# Working Through a Minibinder Interface on CadC

The target is CadC, the cadmium resistance transcriptional regulatory protein, a repressor that releases DNA when it senses certain metal ions. The sequence used here may be only one domain of it.

Target sequence: MKKKDTCEIFCYDEEKVNRIQGDLQTVDISGVSQILKAIADENRAKITYALCQDEELCVCDIANILGVTIANASHHLRTLYKQGVVNFRKEGKLALYSLGDEHIRQIMMIALAHKKEVKVNV

The binder is a minibinder of 72 residues, and the first reference is this starting design.

Starting design: NNLYYGNMSPGEYARIMRKLEEIERKAKRWRKSGDKEEAERIIREVEELMEKVRDMGIRTALDALLYMLENQ

Predicted complex (target, then binder):
């Protein structure tokens, strides 16, 4: 059969490698990675957490919570919005931001639970 | 008109974000002084920028600045 199925470097378990490579073709890991990168920034994680606690916040509230400028908060919100982490609706003159969906809340809560269990070894 | 991110070049985006920062600094100083002529100048800056910017994310930030200027 074909040499293209052969590992280019030594494989300890070629069957397992081939299976997992195949599995990766069926999952949008790149999309997942982009969502996680959007949340990974400390300020963007704070925004995401704040929206988990209060369902809707304007950019000015977010800026005050973070202790940053409105421009800086707006820039972070753009990054989160691009990945569906947050959404917004207009109410009068102001936009109110909220979590994009409930899965984002679940991700944040699980990450917090995990962090609580992981100890820093010094 | 329905794109949050807009079609602004990176250079133009950076320039406008710097303008936003400058306007916010002016508004913070204005809140301490209460100078009505300064508030009017700042509002005009925001309104002029709003006329030229279609990016929804930037427009929401501009709306927040106007709200702050109008609701001391």
């Amino acid at each position: 059969m074909k040499k293209k199925d052969t590992c280019e470097i030594f494989c300890y378990d070629e069957e397992k490698v081939n299976r997992i490579q195949g599995d990766l073709q069926t999952v949008d890991i790149s999309g997942v990675s982009q969502i996680l990168k959007a949340i990974a920034d400390e300020n963007r994680a704070k925004i995401t957490y704040a929206l988990c606690q209060d369902e809707e916040l304007c950019v000015c509230d977010i800026a005050n919570i973070l202790g940053v400028t409105i421009a800086n908060a707006s820039h972070h919100l753009r990054t989160l919005y691009k990945q569906g982490v947050v959404n917004f609706r207009k109410e009068g003159k102001l936009a109110l931001y909220s979590l994009g969906d409930e899965h984002i809340r679940q991700i944040m809560m699980i990450a917090l639970a995990h962090k609580k269990e992981v100890k820093v070894n010094v | 008109n329905n794109l949050y991110y807009g079609n602004m070049s990176p250079g133009e985006y950076a320039r406008i974000m710097r303008k936003l920062e400058e306007i916010e600094r002016k508004a913070k100083r204005w809140r301490k002084s209460g100078d009505k002529e300064e508030a009017e100048r700042i509002i005009r800056e925001v309104e002029e920028l709003m006329e030229k910017v279609r990016d929804m994310g930037i427009r929401t930030a501009l709306d927040a600045l106007l709200y702050m200027l109008e609701n001391q």

The site on the target combines a helical surface with a neighbouring sheet. The helices supply V59, C60, I70, A71, N72, S74, H75, L77, R78 and Y81; the strands supply F88, K90, L94, A95 and Y97; loops add T69 and K93. It is a mixed surface, with greasy patches (I70, A71, L94, A95), aromatic rings (Y81, F88, Y97) and positive charges (R78, K90, K93).

The starting binder meets it with three parts: an early loop (Y4, Y5), helix 1 (Y13 to E24) and helix 3 with the loop just before it (D55 to E70). The loop lies by R78 and the aromatic rings, helix 1 runs along T69 to R78, and helix 3 spans both the helical surface and the strands.

Everything said here about structure or binding, outcomes included, is computed by structure prediction, not measured in a laboratory. Each variant below is compared with the reference, meaning the best design so far.

1. In the starting design, M17 on helix 1 rests against the target's A71, and D63 on helix 3 forms a salt bridge with the target's K90. What verdict would you give M17R + D63F for binding the target? Unfavourable; predicted binding goes down by a large margin, and the starting design stays the reference. Neither new side chain can be placed dependably, so no new contacts can be read. A likely factor is charge: one mutation puts a positive group beside small, nonpolar A71, and the other removes the acid facing K90. The pair was made together, so the blame cannot be divided.

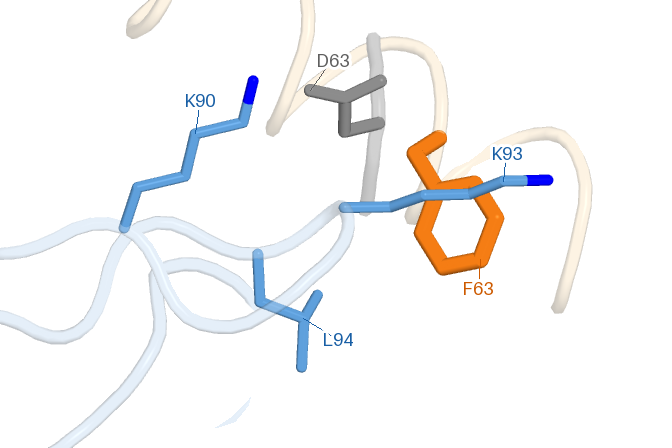
Close-up of D63F, with the old side chain in gray, the new one in orange and the target's K90, K93 and L94 in blue. Only one of the repeated predictions is pictured each time, with dashes for its possible hydrogen bonds; some don't hold up in repeat predictions, and the text doesn't count them.

2. Y4, in the binder's early loop, lies against the target's R78, Y81, F88 and Y97 and hydrogen-bonds to Y97. L65, on helix 3, sits against I70. Judge the Y4F + L65Y variant: does predicted binding to the target drop? Yes, it drops, and far; the reference is unchanged. The model gives no trustworthy position for either new residue. Phenylalanine lacks the hydroxyl that tyrosine has, so the bond to Y97 cannot be kept, and tyrosine is bulkier and more polar than the leucine beside I70. Either could plausibly hurt, and this variant does not say which matters more.

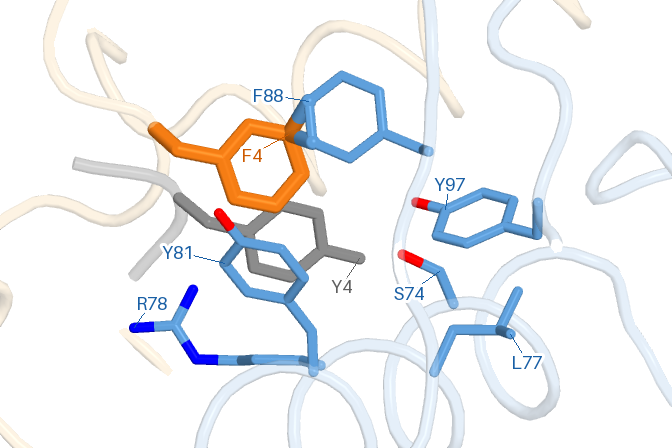
Close-up of Y4F with the target's S74, L77, R78, Y81, F88 and Y97.

3. The same loop residue, Y4, is now changed differently, alongside L20 on helix 1, which rests against the target's A71. Suppose someone swapped in Y4W + L20F. Would that be an upgrade for binding? Yes, a predicted upgrade, and a clear one; both mutations carry forward into the new reference. W4 now lies against F88 and A95, while F20 covers I70 as well as A71. E24 adds a hydrogen bond to the backbone of A71. There are losses too: the backbone hydrogen bonds from Y5 to R78 and from G57 to S74, and the T60 bond to Y97. The likely gain is broader nonpolar contact, though the two mutations are not separated here.

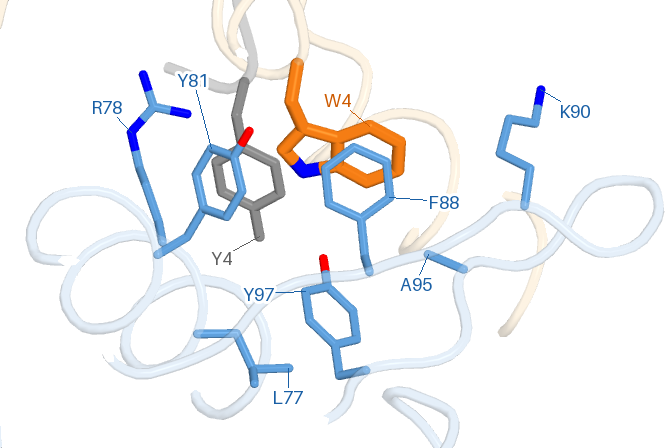
Close-up of Y4W with the target's L77, R78, Y81, F88, K90, A95 and Y97.

4. In the reference with W4 and F20, E24 on helix 1 lies against the target's T69 and I70, and its side chain hydrogen-bonds to the backbone of I70 and A71. L65 on helix 3 still touches I70. Would you kindly tell me whether the E24L + L65W variant is a gain or a loss for binding, in your view? Seemingly a loss, and a large one in the prediction; the reference stands. Neither replacement settles into a reliable position. Leucine has no polar group with which to replace glutamate's hydrogen bonds, which is a plausible part of the trouble, but the larger ring at 65 may contribute as well.

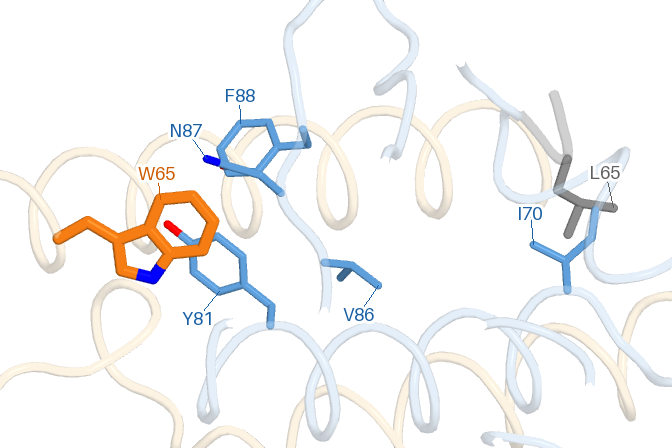
Close-up of L65W, the variant laid onto the earlier design's pose, with the target's I70, Y81, V86, N87 and F88.

5. E24 has the same contacts as before, and G57, at the start of helix 3, only grazes the target's S74 and Y97. What verdict would you give E24T + G57H for binding the target? Unfavourable; predicted binding goes down sharply, and the reference is kept. This is surprising if contacts are simply counted. H57 gains a backbone hydrogen bond to S74, lies against R78, Y81 and Y97, and bonds to Y97. Y5, M56 and A61 also pick up contacts, with K82, F88 and V59 respectively. On the other side, T24 keeps only T69, and L65 loses I70. Threonine is shorter than glutamate, which may explain the missing backbone bonds, but the pair leaves each mutation's share unknown.

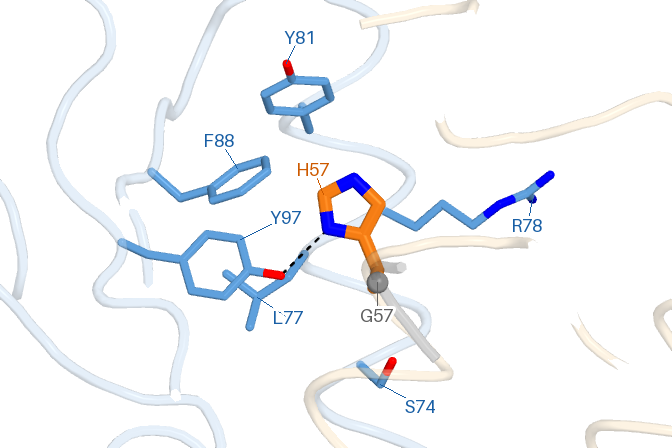
Close-up of G57H with the target's S74, L77, R78, Y81, F88 and Y97.

6. In the current reference, D63 on helix 3 rests against the target's K93, no longer forming the salt bridge with K90 seen in the starting design. Judge the D63Q variant: does binding to the target drop? No, it climbs in the prediction, and plainly so; Q63 joins W4 and F20 in the new reference. Q63 touches L94 as well as K93. Nearby, A64 regains contact with C60 and Y67 with L94. One plausible reason is that an uncharged amide is easier to place beside a leucine than a full negative charge is, while still being polar enough to sit near a lysine.

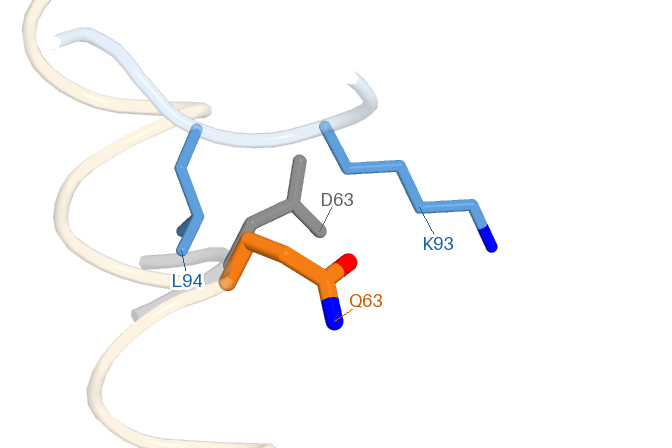
Close-up of D63Q with the target's K93 and L94.

7. Y5, in the early loop, now lies against the target's R78, Y81 and F88 and hydrogen-bonds to Y97. Q63 rests on K93 and L94. Suppose someone swapped in Y5K + Q63F. Would that be an upgrade for binding? No, a predicted downgrade, and a severe one; the reference remains W4, F20 and Q63. K5 finds no lasting partner on the target. F63 touches the same two residues as Q63 did, yet A64 loses C60 and Y67 loses L94. Lysine brings a positive charge towards R78 and gives up an aromatic ring, a likely handicap, though F63 cannot be cleared of blame.

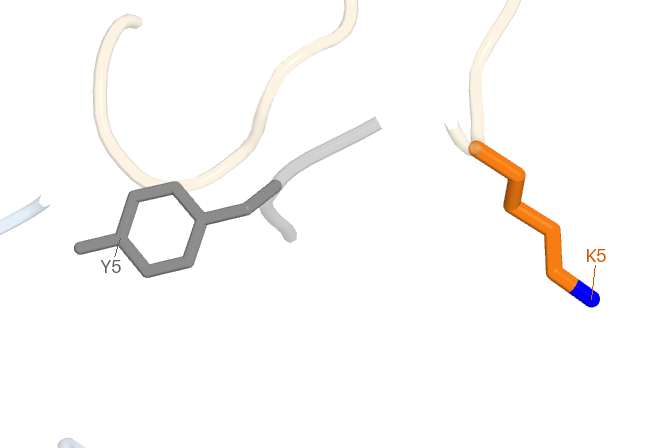
Close-up of Y5K, the old binder laid onto the new pose, with no target residue close enough to be drawn.

8. M56, at the start of helix 3, lies against the target's K90. Would you kindly tell me whether the M56L variant is a gain or a loss for binding, in your view? Seemingly neither; a wash in the prediction, so the reference is not replaced. L56 has no lasting contact of its own, while W4 now also reaches Y81. Leucine and methionine are both nonpolar and similar in size, which fits a flat result. It also suggests that the contact with K90 carries little weight here.

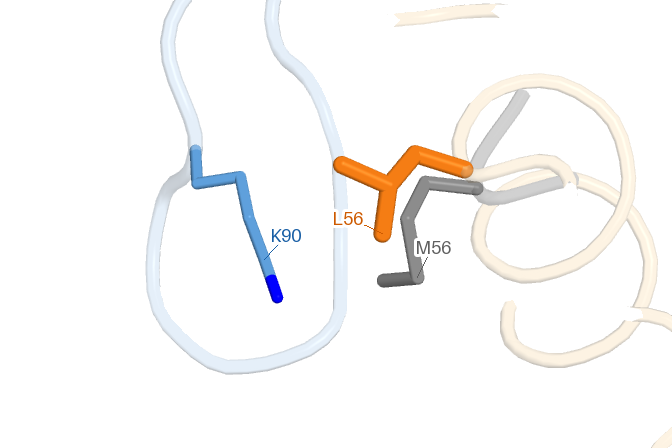
Close-up of M56L with the target's K90.

9. Y13 on helix 1 lies against the target's H75 and R78 and hydrogen-bonds to H75. A61 on helix 3 comes only lightly near V59, I70 and S74. What verdict would you give Y13E + A61L for binding the target? Unfavourable; predicted binding goes down heavily, and the reference holds. Neither new side chain has a position worth reading. An acid near R78 might look attractive on charge alone, but it gives up tyrosine's aromatic ring. At 61, leucine is much larger than alanine, and crowding is a reasonable suspicion. The two effects remain tangled.

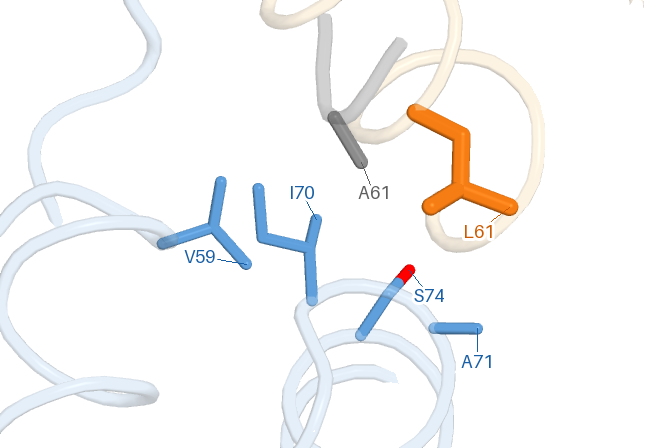
Close-up of A61L with the target's V59, I70, A71 and S74.

10. F20, carried forward on helix 1, covers the target's I70 and A71. Judge the F20T variant: does binding to the target drop? Yes, it drops a long way in the prediction, and F20 stays in the reference. T20 still touches A71 but no longer I70. T60 gains a hydrogen bond to the backbone of A95, which evidently does not make up for the change. Since this is a single mutation, the effect belongs to position 20: threonine is smaller and more polar than phenylalanine, and so probably a poorer cover for a greasy patch.

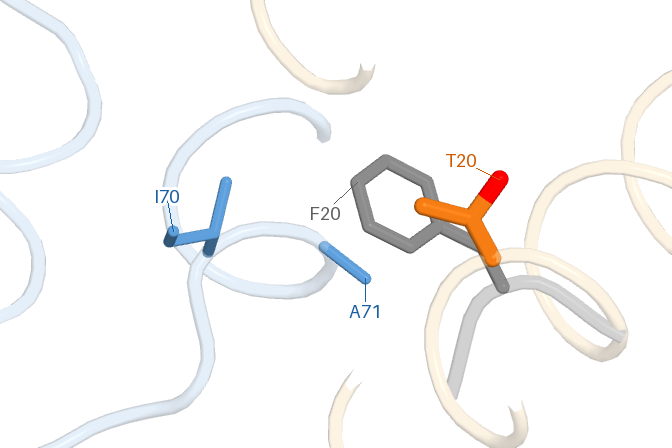
Close-up of F20T with the target's I70 and A71.

11. Y5 lies against the target's R78, Y81 and F88 with a hydrogen bond to Y97, and E24 holds T69, I70 and the backbone of I70 and A71. Suppose someone swapped in Y5W + E24Y. Would that be an upgrade for binding? No, a downgrade, predicted to be large; the reference does not move. Both new rings lack a dependable placement. Aromatic bulk is not a general remedy: at 24 it replaces a compact, charged side chain that was making hydrogen bonds. That is a likely cost, but W5 came in at the same time and may have added its own.

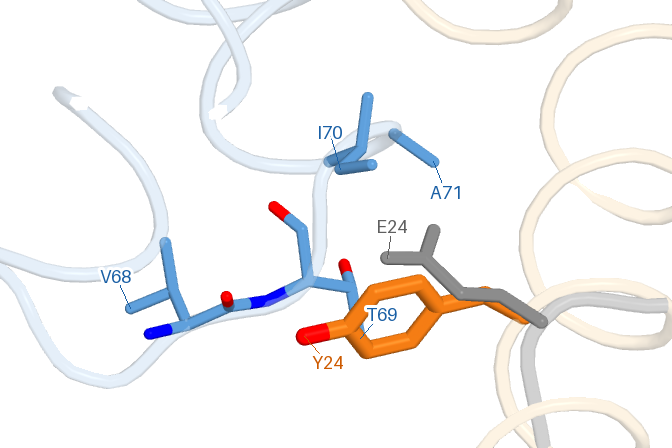
Close-up of E24Y, the variant laid onto the earlier design's pose, with the target's V68, T69, I70 and A71.

12. G6, in the early loop, just brushes the target's R78. Would you kindly tell me whether the G6D variant is a gain or a loss for binding, in your view? Seemingly neither; predicted binding is level, and the reference keeps G6. D6 only skims R78 and K82. Around it, W4 gains Y81, while Y5 loses its hydrogen bond to Y97 and Y67 loses L94. An acid suits two positive residues in principle, but such slight contact probably earns little from the charge.

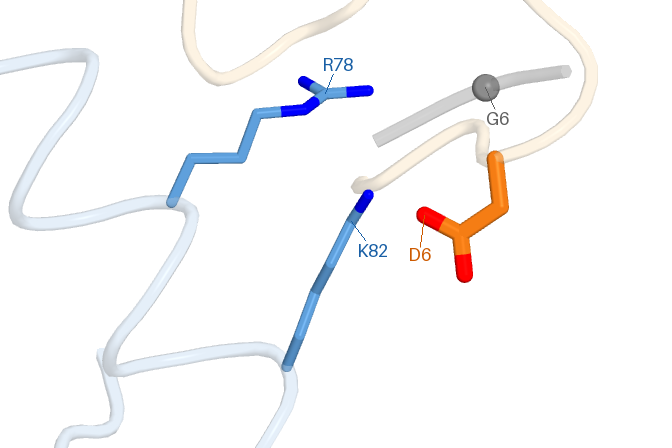
Close-up of G6D with the target's R78 and K82.

13. E24 is now changed alone. It lies against the target's T69 and I70, and its side chain hydrogen-bonds to the backbone of I70 and A71. What verdict would you give E24K for binding the target? Unfavourable; predicted binding goes down by a wide margin, and E24 is retained. The model cannot place K24 convincingly. With no second mutation to share the blame, this variant ties a large loss to position 24 itself. Lysine reverses the charge, and so probably cannot take over the hydrogen bonds that glutamate makes.

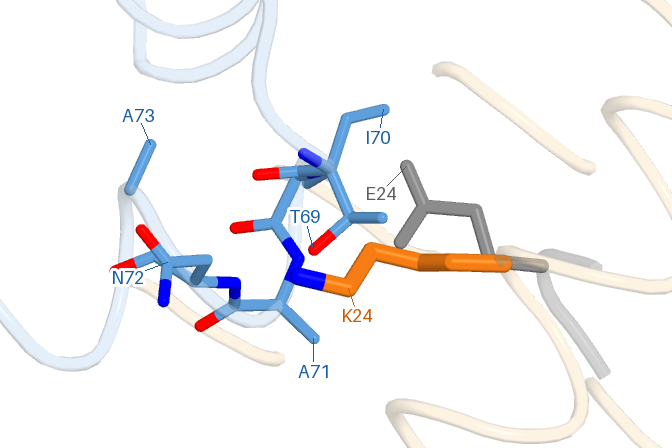
Close-up of E24K, the variant laid onto the earlier design's pose, with the target's T69, I70, A71, N72 and A73.

14. G57, at the start of helix 3, lightly meets the target's S74. Judge the G57R variant: does binding to the target drop? Yes, it drops, and the predicted fall is large; the reference keeps its glycine. R57 has no well-defined position. Glycine has no side chain and arginine has a long, positively charged one, so lack of room, or repulsion from the nearby R78, is the likely problem. A residue with hardly any contacts can still matter, because it lets the two surfaces come close.

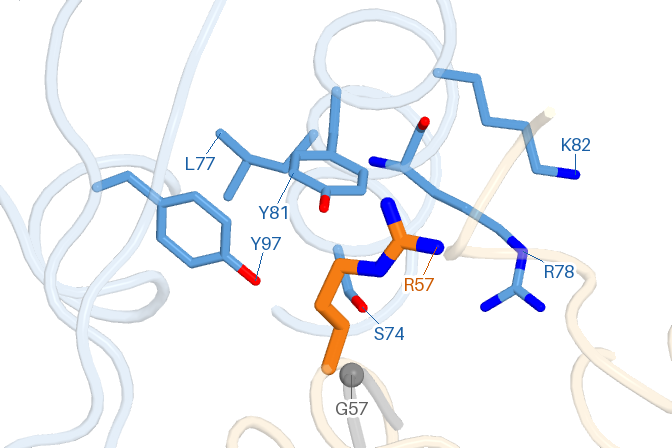
Close-up of G57R, the variant laid onto the earlier design's pose, with the target's S74, L77, R78, Y81, K82 and Y97.

15. E24 keeps its contacts with T69, I70 and the backbone of I70 and A71, while I58 on helix 3 barely meets the target's R78. Suppose someone swapped in E24M + I58P. Would that be an upgrade for binding? No, a downgrade, and a large one by prediction; the reference is unaltered. Neither residue can be located with any assurance. Methionine is close to glutamate in length but uncharged, so length alone probably does not meet the need at 24. Proline can also disturb a helix, so the loss cannot be pinned on either mutation.

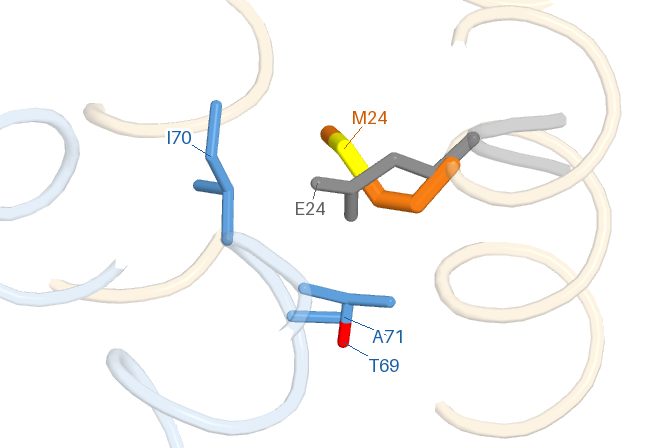
Close-up of E24M, the variant laid onto the earlier design's pose, with the target's T69, I70 and A71.

16. W4 lies against the target's F88 and A95, and M56 against K90. Would you kindly tell me whether the W4Y + M56P variant is a gain or a loss for binding, in your view? Seemingly a loss, plain rather than large in the prediction; W4 and M56 both stay. Neither Y4 nor P56 keeps a lasting contact. Y5 also loses its hydrogen bond to Y97, A64 loses C60 and Y67 loses L94. Tyrosine offers a smaller ring than tryptophan, which may weaken the hold on F88 and A95, but proline could equally have disturbed the start of helix 3.

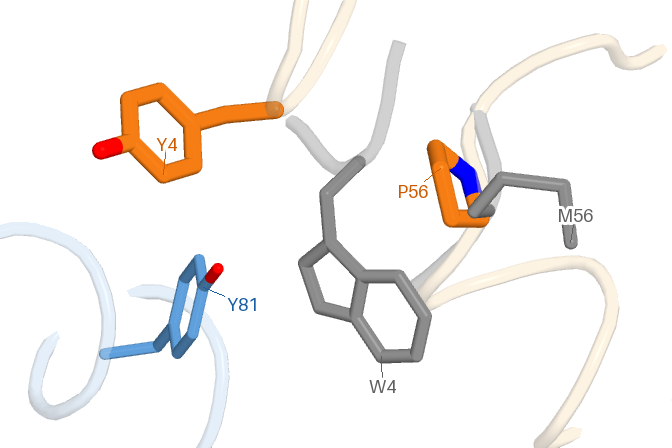
Close-up of W4Y and M56P, the old binder laid onto the new pose, with the target's Y81.

17. Y5 lies against the target's R78, Y81 and F88 and hydrogen-bonds to Y97; M17 on helix 1 rests on A71. What verdict would you give Y5D + M17Y for binding the target? Unfavourable; predicted binding goes down, clearly though not drastically, and the reference persists. D5 merely skims R78, despite its opposite charge. Y17 does more than the old methionine, touching A71, S74 and H75 and hydrogen-bonding to S74, and W4 reaches R78 and Y81. The likely cost is the aromatic ring lost at 5, which those gains do not appear to cover.

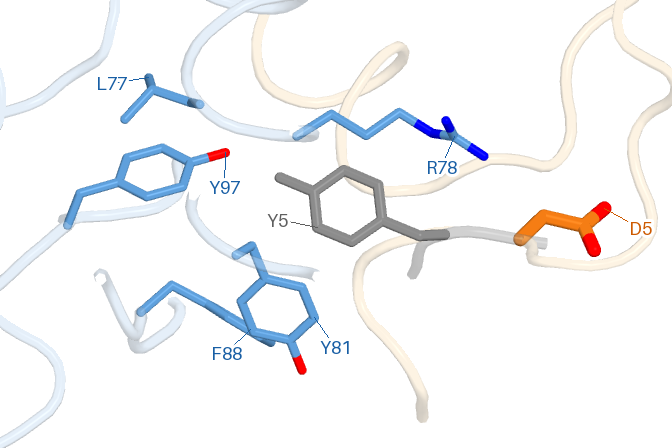
Close-up of Y5D with the target's L77, R78, Y81, F88 and Y97.

18. F20 covers the target's I70 and A71, and leucine is what the starting design had at this position. Judge the F20L variant: does binding to the target drop? Yes, it drops plainly in the prediction, so F20 remains. L20 touches A71 but not I70, and T60 gains a hydrogen bond to the backbone of A95. The variant isolates what trial 3 left mixed: with W4 and Q63 present, phenylalanine at 20 is predicted to be better than leucine. Its larger nonpolar surface, reaching I70, is the probable reason.

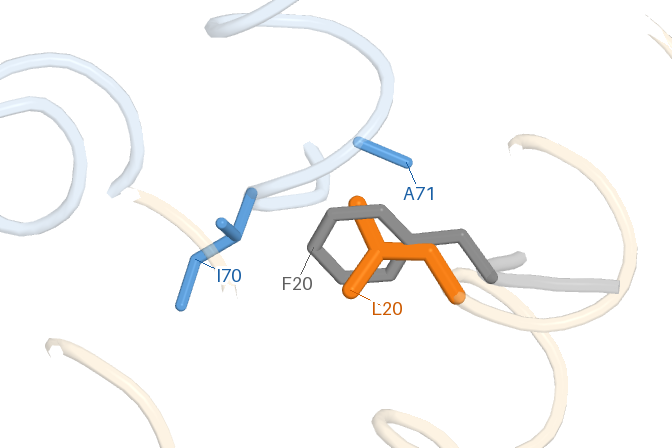
Close-up of F20L with the target's I70 and A71.

19. L65 on helix 3 rests against the target's I70. Suppose someone swapped in L65I. Would that be an upgrade for binding? No, a downgrade, and a surprisingly large one in the prediction; L65 stays. I65 no longer does more than graze I70. Leucine and isoleucine have the same size and greasiness but branch at different points, so shape is the likely difference. The contacts alone do not explain why so small a change should cost so much.

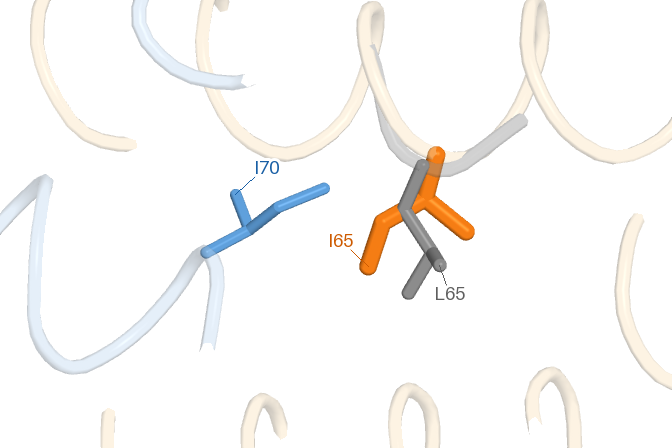
Close-up of L65I with the target's I70.

The overall best is therefore the reference reached in trial 6, which carries Y4W + L20F + D63Q and is predicted to bind far better than the starting design.

Final design: NNLWYGNMSPGEYARIMRKFEEIERKAKRWRKSGDKEEAERIIREVEELMEKVRDMGIRTALQALLYMLENQ

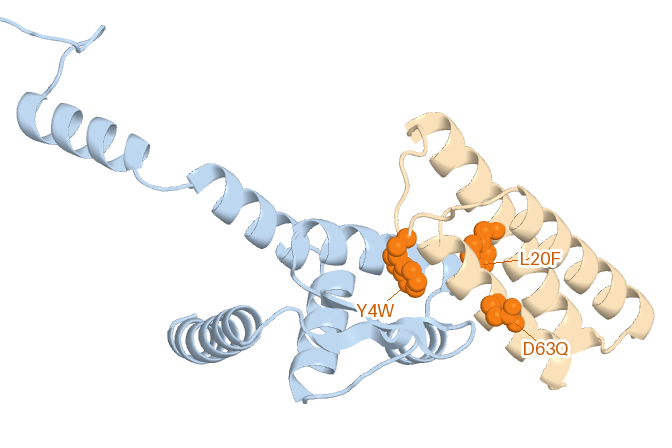
The whole final complex, with the target in pale blue, the binder in pale orange and the side chains that differ from the start as orange spheres.

What does this target want from a binder? The predictions favor a greasy centre around I70 and A71, framed by a few exact polar contacts. Position 20 is the clearest case: phenylalanine covers both residues, leucine is worse and threonine far worse. Position 65 favors leucine, since even isoleucine alone is costly.

Beside that patch, position 24 favors glutamate, which hydrogen-bonds to the backbone of I70 and A71. Lysine alone is far worse there; leucine, threonine, tyrosine and methionine also lost, but always with a second mutation. Position 57 favors glycine. Arginine alone is far worse, and histidine lost in a pair despite its new contacts, so a close approach seems to count for more than added contacts.

Near K93 and L94, position 63 favors glutamine over aspartate; phenylalanine appeared only in losing pairs. In the early loop, tryptophan at 4 and tyrosine at 5 suit the aromatic and nonpolar surface around F88, but their value is less certain, because every change at either position came with another mutation. The same caution covers Y13 and M17.

Positions 6 and 56 look tolerant, at least of aspartate and leucine respectively. What the predictions advise against is a positive charge at 24 or 57, a small or polar residue at 20, and trust in contact counts alone.